# Editing an antibody against a pyocin knob domain

The target is a pyocin knob domain-containing protein from Phocaeicola plebeius.

Target sequence: MGGLLGINPSWLRWKGVLEIEVDVNTIIEPGIYQILSSHTGNNKPPIFGLLEVYGDEKGANITVQRVTSFTTNTSVQRVKSSANNWTQWE

Starting antibody Fv, numbered sequentially along its heavy (HC) and light (LC) chains: VH: EVQLVQSGPEVKKPGASIKVSCRASGYNFIGHGITWVRQAPGQGLEWMGWILIFERYTNSAQKFQGRVTMTTDTSTSTAYMEVRSLRSDDTAVYYCARDQDEFSGQPSAGYWGQGTLVTVSS VL: DIVMTQSPLSLPVTLGQPASISCRSSRGLVNSNGNSYLNWFQQRPGQSPRRLIHNASNRDSGVPDRFSGSGSRTDFTLKISRVEAEDVGVYYCMQTFKHRPTFGQGTKVEIK

Predicted structure:
């Protein structure tokens, strides 16, 4: 069941460690991932650590990606619109 | 000075296991990954696996999955690689290596241990 | 896994002359930021390997400037501008683009 805002409990699911060559633009299935410091793929964030993905499972509407650093007190995020455009990491 | 000092040579029978140690000094142990590489007699270098200590991530070459375990003991700054179900074609010199930069994560093997000869014979 | 192919596998050279070793990958090793995930190693007889070049062209500290790396995408070259006796050994390329790094077969450099 969705909660008050349609949030699905599957958004808390551990999805695993990203393969380092994956283009981060393709990671739209909601859940919790780890992005390694060794990531080589396109569109990688400027930090590494915990990657949280929010939105619908098919990415048809809004997808939010947020990375929280394992080594510093920082995070960055970006959003994909339904037009399949990503904002910058900030 | 960065140093990686490995355990001494070993002789094992097929079916046994071996645990090679790699004691590190001269740097921030958890800030760097450890890469394991082996070299059979007269052969080239073969990547076996790596461990990112801070990130708690390991990966290994497909041929070793299921029989290689990489661990660390941060209190002694020591990395370990265990190879189970040894076969005669596992005879090789086994190396540990440290990546170059702190928290870079790249398994580029900038510093190498002296190697550990493991001989598997019946 | 990414296959790394070196040529030649054996390279007899004359002292003081240049030498060139090629490494080709089965897939591109450069990301959109221009980083090249290709490294070169030297293994002298009886010794542990030593890294010479990282990021395809960046010489490691303490490596003589007669060693240089170049190339991009799938084709990479290690050059020794003037071969010295101490350069005898086996040279390997290695990619770190995918999470399972792989080495080339090695190129044995000998003085003829």
């Amino acid at each position: 069941m969705g909660g008050l805002l349609g949030i699905n409990p599957s958004w808390l699911r551990w999805k695993g460690v990203l393969e380092i060559e994956v283009d981060v633009n393709t990671i739209i299935e909601p859940g919790i991932y780890q992005i390694l410091s060794s990531h080589t793929g396109n569109n990688k964030p400027p930090i590494f650590g915990l990657l949280e993905v929010y939105g619908d499972e098919k990415g048809a509407n809004i997808t939010v990606q947020r990375v929280t650093s394992f080594t510093t007190n920082t995070s960055v995020q970006r959003v994909k619109s339904s037009a399949n455009n990503w904002t910058q990491w900030e | 000075e960065v140093q990686l000092v490995q355990s001494g040579p070993e002789v094992k029978k097929p079916g046994a296991s071996i645990k090679v140690s790699c004691r590190a000094s001269g740097y921030n142990f958890i800030g760097h990954g450890i890469t394991w590489v082996r070299q059979a007699p007269g052969q080239g270098l073969e990547w076996m696996g790596w461990i990112l200590i801070f990130e708690r991530y390991t990966n290994s070459a497909q041929k070793f999955q299921g029989r290689v375990t990489m661990t660390t003991d941060t209190s002694t700054s020591t990395a370990y690689m265990e190879v189970r179900s040894l076969r005669s074609d596992d005879t090789a010199v086994y190396y540990c290596a440290r990546d170059q930069d702190e928290f870079s994560g790249q398994p580029s093997a900038g510093y190498w241990g002296q190697g550990t000869l493991v001989t598997v014979s019946s | 896994d990414i296959v790394m192919t070196q040529s030649p596998l054996s390279l007899p050279v004359t002292l003081g002359q240049p030498a060139s070793i090629s490494c080709r990958s089965s897939r591109g090793l450069v990301n959109s930021n221009g980083n090249s995930y290709l490294n070169w190693f030297q293994q002298r007889p009886g010794q542990s390997p030593r890294r010479l070049i990282h990021n395809a062209s960046n010489r490691d500290s303490g490596v003589p400037d007669r060693f240089s790396g170049s190339g991009s995408r799938t084709d990479f070259t290690l050059k020794i501008s003037r071969v010295e006796a101490e350069d005898v050994g086996v040279y390997y390329c290695m990619q770190t683009f995918k999470h399972r790094p792989t080495f080339g077969q090695g190129t044995k450099v000998e003085i003829k």

All structures and effects here come from computation, not experiment.

## Step 1

Problem: HC Phe54 in CDR-H2 packs against the target's Phe70 and Thr71, and LC Tyr37 in CDR-L1 against its Thr40. What do HC F54Y and LC Y37R do?

Solution: They are predicted to weaken binding greatly, so the starting antibody remains the working design. No reliable pose emerges. Either the added hydroxyl or the charge replacing a ring may be responsible.

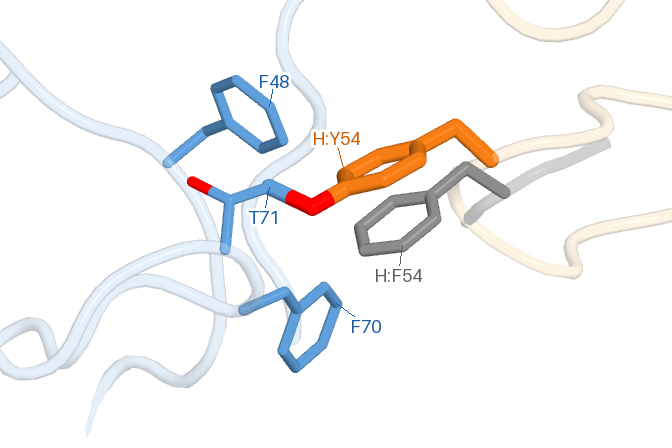
HC F54Y with target Phe48, Phe70 and Thr71, showing the old side chain in gray, the new in orange and target residues in blue. Dashes in these pictures mark polar contacts in a single prediction; some don't hold up in repeat predictions, and the text doesn't count them.

## Step 2

Problem: HC Tyr57 in CDR-H2 rests on target Val17 and Leu36, while the backbone of HC Gly105 in CDR-H3 hydrogen-bonds to target Ser37. How do HC Y57F and HC G105S fare?

Solution: Predicted binding is about the same, and neither edit is kept. HC Phe57 covers the same hydrophobic residues, suggesting the hydroxyl is dispensable. HC Ser105 adds a backbone bond to target Ser38, without evident benefit.

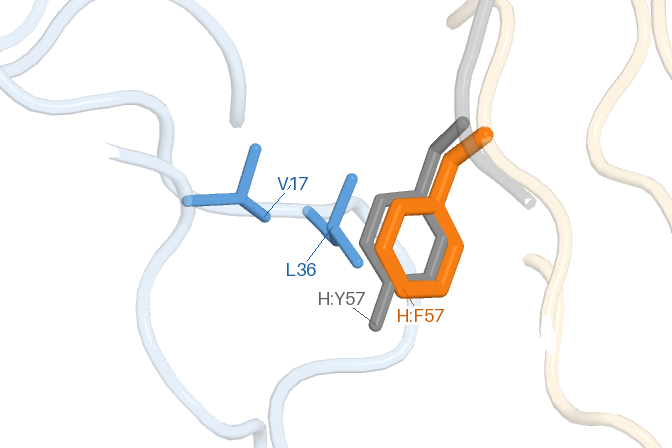
HC Y57F with target Val17 and Leu36.

## Step 3

Problem: LC Asn31 in CDR-L1 hydrogen-bonds to the backbone of target Thr40. LC Phe97 in CDR-L3 packs against target Glu21 and Thr40, bonding to the latter through its own backbone. What follows from LC N31R and LC F97Y?

Solution: The modelled interaction gets weaker, and both are dropped. The pose is uncertain, but a long arginine may be unable to reproduce asparagine's short-range bond.

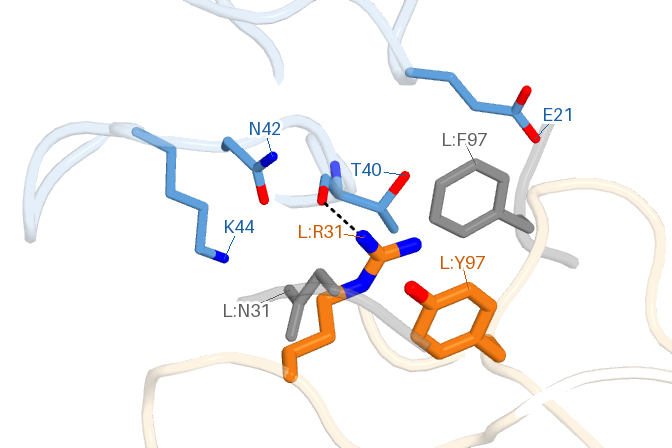
LC N31R and F97Y with target Glu21, Thr40, Asn42 and Lys44.

## Step 4

Problem: HC Leu52 in CDR-H2 touches target Leu36, and LC Tyr37 touches target Thr40. What happens with HC L52Y and LC Y37T?

Solution: This variant is predicted to bind far worse and is discarded. With no dependable pose, crowding at HC 52 and a gap at LC 37 are only possible explanations.

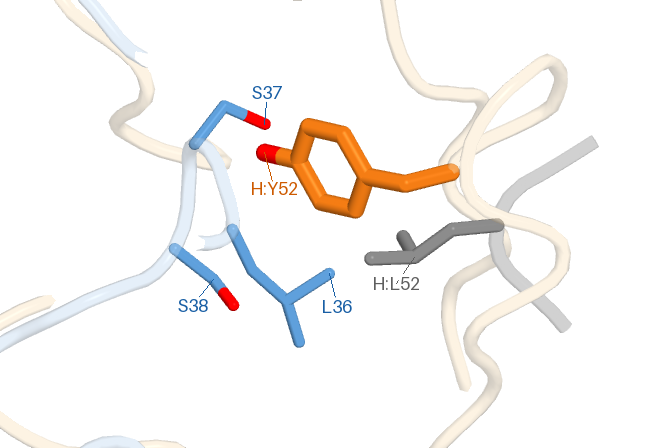
HC L52Y with target Leu36, Ser37 and Ser38.

## Step 5

Problem: The rings of LC Tyr37 and LC Phe97 both meet target Thr40. What is the effect of LC Y37V and LC F97I?

Solution: Predicted binding weakens sharply, so the working design stands. The antibody cannot be placed with confidence. Smaller, branched side chains probably cannot supply the broad surface that the rings offer Thr40.

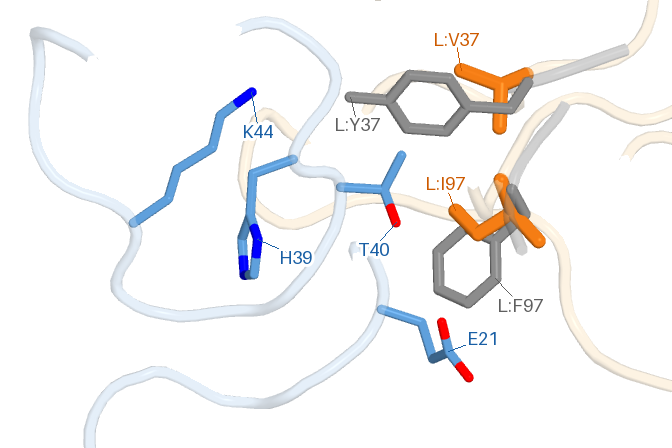
LC F97I and Y37V, overlaid on the earlier pose, with target Glu21, His39, Thr40 and Lys44.

## Step 6

Problem: HC Phe103 in CDR-H3 packs against target Thr71, while LC Thr96 in CDR-L3 only grazes target Ile20 and Thr40. What do HC F103Q and LC T96Y change?

Solution: The modelled interaction is essentially unchanged, and neither is adopted. HC Gln103 makes no lasting contact and LC Tyr96 stays marginal, suggesting that the Thr71 contact contributes little.

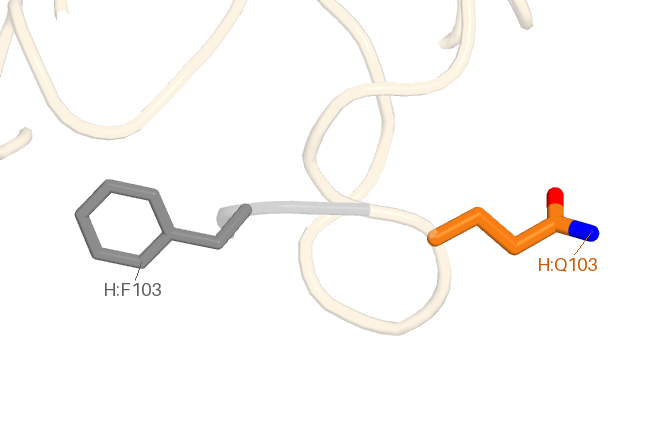
HC F103Q, with the old binder overlaid on the new pose and no target residue near enough to draw.

## Step 7

Problem: HC Glu55 in CDR-H2 hydrogen-bonds to target Gln34 and Ser37 and packs against Leu36, Ser37 and Phe48. HC Ser104 in CDR-H3 skims that same Ser37. How do HC E55D and HC S104G compare?

Solution: Predicted binding holds level, and the working design stays. HC Asp55 preserves the hydrogen bonds but misses Phe48, while HC Leu52 and HC Phe54 lose some packing. The carboxylate probably matters more than its reach.

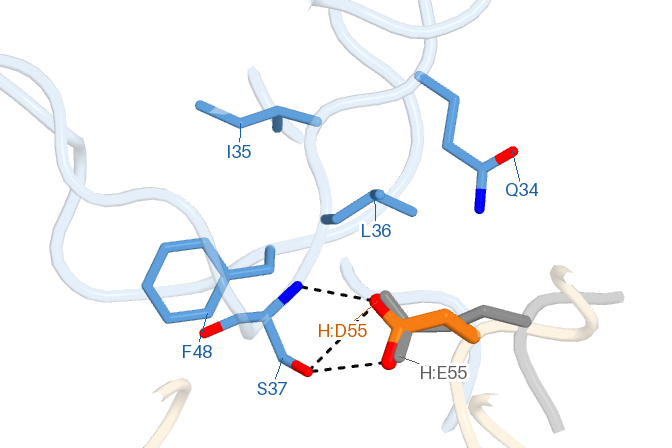
HC E55D with target Gln34, Leu36, Ser37 and Phe48.

## Step 8

Problem: HC Trp50 in CDR-H2 lies against target Ser38. LC Ser32 in CDR-L1 packs against and hydrogen-bonds to target Asn42. What comes of HC W50H and LC S32N?

Solution: The pair is predicted to strengthen binding, and both enter the working design. LC Asn32 still holds Asn42 and now bonds to the backbone and side chain of target Asn43, a plausible match of amide to amide. HC His50 has no stable contact, but HC Gln100 gains a bond to the backbone of target Ser37. Credit cannot be divided.

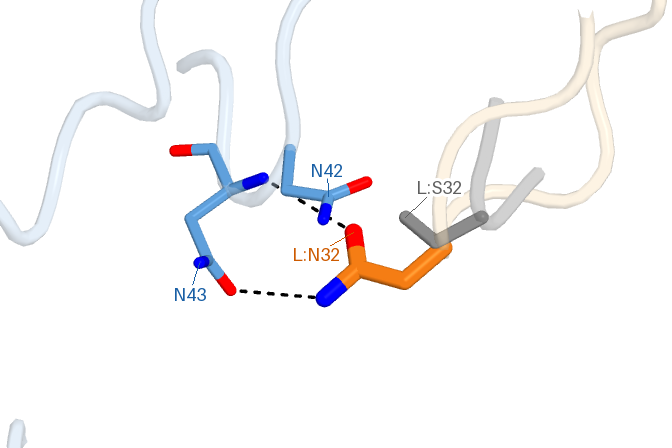
LC S32N with target Asn42 and Asn43.

## Step 9

Problem: LC Tyr37 now hydrogen-bonds to target Lys44 besides touching Thr40, and LC Phe97 still meets target Glu21 and Thr40. What do LC Y37L and LC F97Y do?

Solution: They are predicted to weaken binding and are set aside. LC Tyr97 keeps the old contacts, but LC Leu37 loses Lys44, and LC Asn31 and HC Gln100 lose their bonds to the target backbone. Despite new contacts elsewhere, the fit around Thr40 may be disturbed.

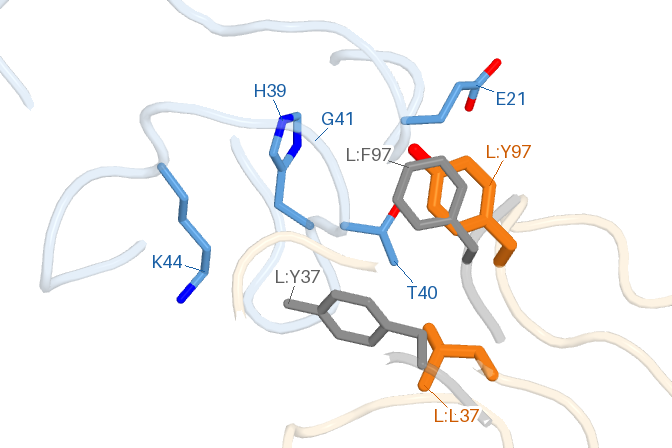
LC F97Y and Y37L with target Glu21, Thr40 and Lys44.

## Step 10

Problem: HC Leu52 and HC Glu55 both touch target Leu36, and the glutamate also bonds to target Ser37. How does HC L52Y fare alongside HC E55D?

Solution: The modelled interaction gets much weaker, and neither is retained. No trustworthy pose results. Since aspartate was tolerated in step 7, the bulky tyrosine is the likelier cause.

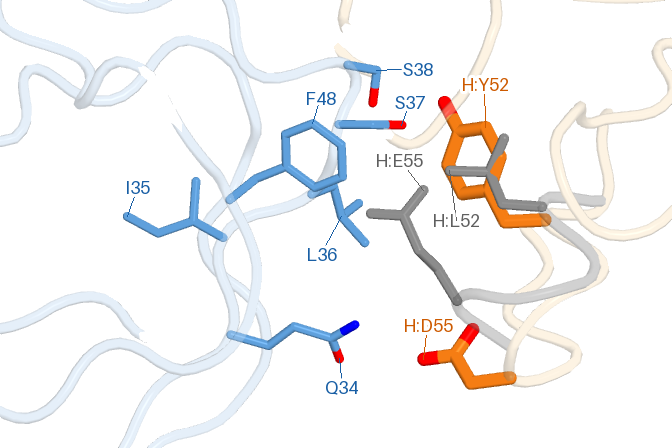
HC E55D and L52Y, overlaid on the earlier pose, with target Gln34, Leu36, Ser37 and Ser38.

## Step 11

Problem: HC Glu102 in CDR-H3 brushes target Ser37 and Phe48, while LC Asn31 bonds to the backbone of target Thr40. What follows from HC E102G and LC N31H?

Solution: The result is predicted to bind much worse and is dropped. Its pose is unresolved. Histidine, like arginine earlier, may fit asparagine's place poorly, though glycine could also loosen CDR-H3.

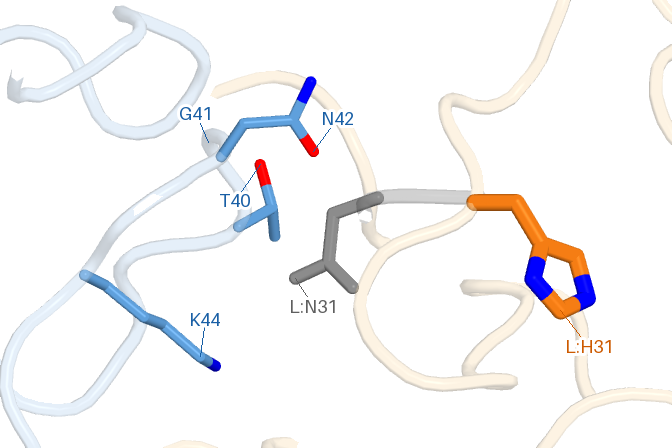
LC N31H with target Thr40, Gly41, Asn42 and Lys44.

## Step 12

Problem: In CDR-L3, LC His99 now only grazes target Glu19, Ile20 and Glu21, and LC Arg100 has no consistent contact. What happens with LC H99L and LC R100P?

Solution: The modelled interaction gets stronger, and both are carried forward. LC Leu99 packs against Ile20, a natural hydrophobic partner. LC Pro100 makes no steady contact but may stiffen the loop, so either edit could contribute.

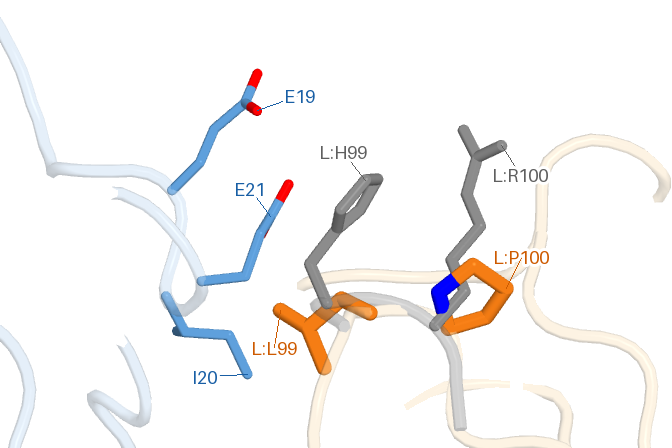
LC H99L and R100P with target Glu19, Ile20 and Glu21.

## Step 13

Problem: LC Asn32 engages target Asn42 and Asn43, while LC Tyr37 contacts target Thr40 and Lys44. What is the effect of LC N32S and LC Y37F?

Solution: Predicted binding barely changes, so the working design is unaltered. The bonds to Asn43 and Lys44 disappear, yet LC Phe37 still packs against Thr40. The ring seems more important than its hydroxyl, and the Asn43 bonds may matter less than step 8 suggested.

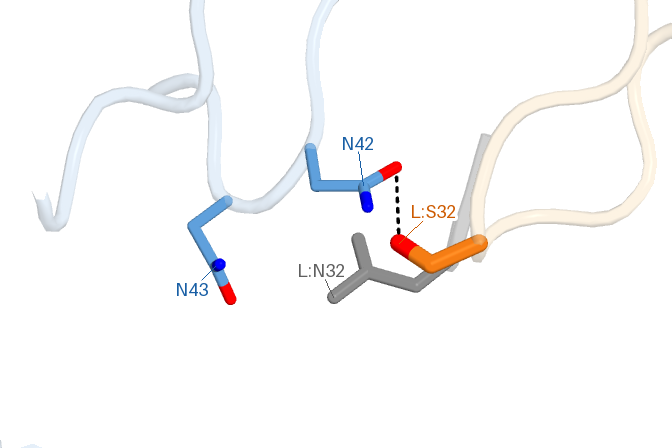
LC N32S with target Asn42 and Asn43.

## Step 14

Problem: HC His50 has no stable partner, and HC Phe54 packs against target Phe70 and Thr71. What do HC H50W and HC F54L change?

Solution: This version is predicted to bind better and becomes the working design. The restored HC Trp50 covers target Ser38 again, which may help. However, HC Leu54 merely brushes Thr71 and HC Gln100 loses its contacts, so the contacts do not fully explain the gain.

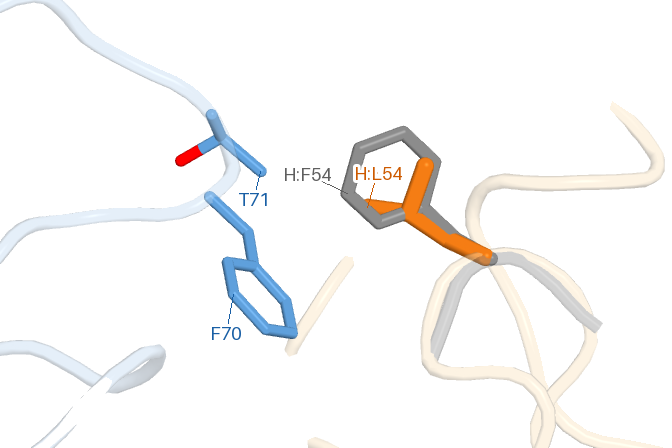
HC F54L with target Phe70 and Thr71.

## Step 15

Problem: HC Tyr57 spans target Val17 and Leu36, and LC Phe97 spans target Glu21 and Thr40. How do HC Y57V and LC F97L fare?

Solution: Together they are predicted to weaken binding, and neither is kept. HC Val57 no longer reaches Val17, and LC Leu97 retains only its backbone bond to Thr40. The lost ring packing probably outweighs a new contact between HC Leu54 and target Phe48.

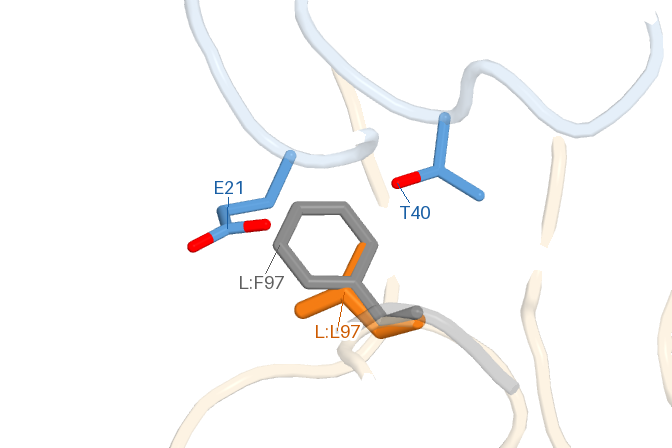
LC F97L with target Glu21 and Thr40.

## Step 16

Problem: HC Glu55 bonds to target Gln34 and Ser37, while HC Gly105 now only skims target Ser37 and Ser38. What comes of HC E55V and HC G105S?

Solution: The modelled interaction gets far weaker, and both are discarded. The pose shifts, HC Val55 touches only target Phe70, and LC Asn32 loses a bond to target Asn43. Because G105S was tolerated in step 2, removing the carboxylate is the likely cause.

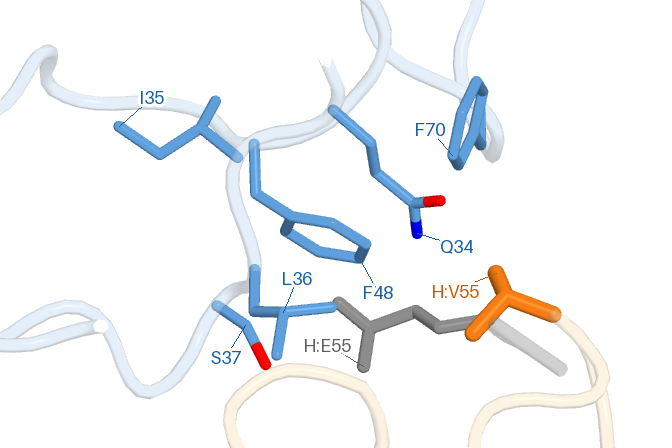
HC E55V with target Gln34, Leu36, Ser37, Phe48 and Phe70.

## What this target wants

The best design comes from step 14 and carries HC F54L with LC S32N, H99L and R100P. It is predicted to bind far better than the start, with a confidently modelled interface.

Final sequence: VH: EVQLVQSGPEVKKPGASIKVSCRASGYNFIGHGITWVRQAPGQGLEWMGWILILERYTNSAQKFQGRVTMTTDTSTSTAYMEVRSLRSDDTAVYYCARDQDEFSGQPSAGYWGQGTLVTVSS VL: DIVMTQSPLSLPVTLGQPASISCRSSRGLVNNNGNSYLNWFQQRPGQSPRRLIHNASNRDSGVPDRFSGSGSRTDFTLKISRVEAEDVGVYYCMQTFKLPPTFGQGTKVEIK

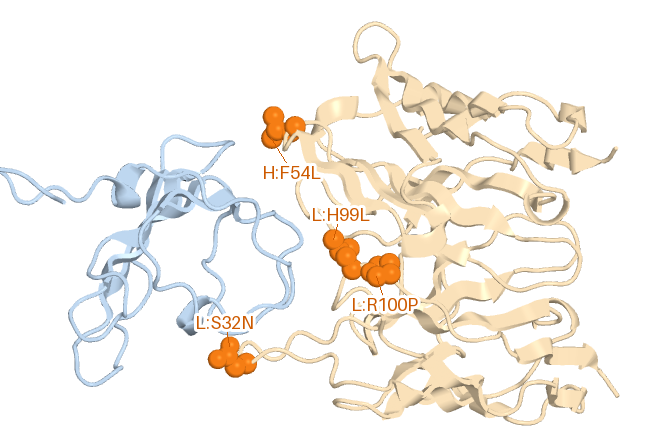
The whole final complex, with the target pale blue, the binder pale orange and side chains differing from the start as orange spheres.

The predictions favor a binder that grips the target's loop from Leu36 to Lys44 with both chains, although paired edits leave individual preferences tentative. On the heavy chain, they favor a carboxylate at HC 55 for target Ser37, leucine at HC 52 and an aromatic ring at HC 57 for target Leu36. Tryptophan at HC 50 over target Ser38 does well together with leucine at HC 54.

On the light chain, they favor surrounding target Thr40 with asparagine at LC 31, an aromatic ring at LC 37 and phenylalanine at LC 97. Asparagine or serine at LC 32 suits target Asn42, and leucine at LC 99, followed by proline, suits target Ile20.

They disfavor tyrosine at HC 52, valine at HC 55, larger residues at LC 31, non-aromatic residues at LC 37 and every replacement tried for LC Phe97.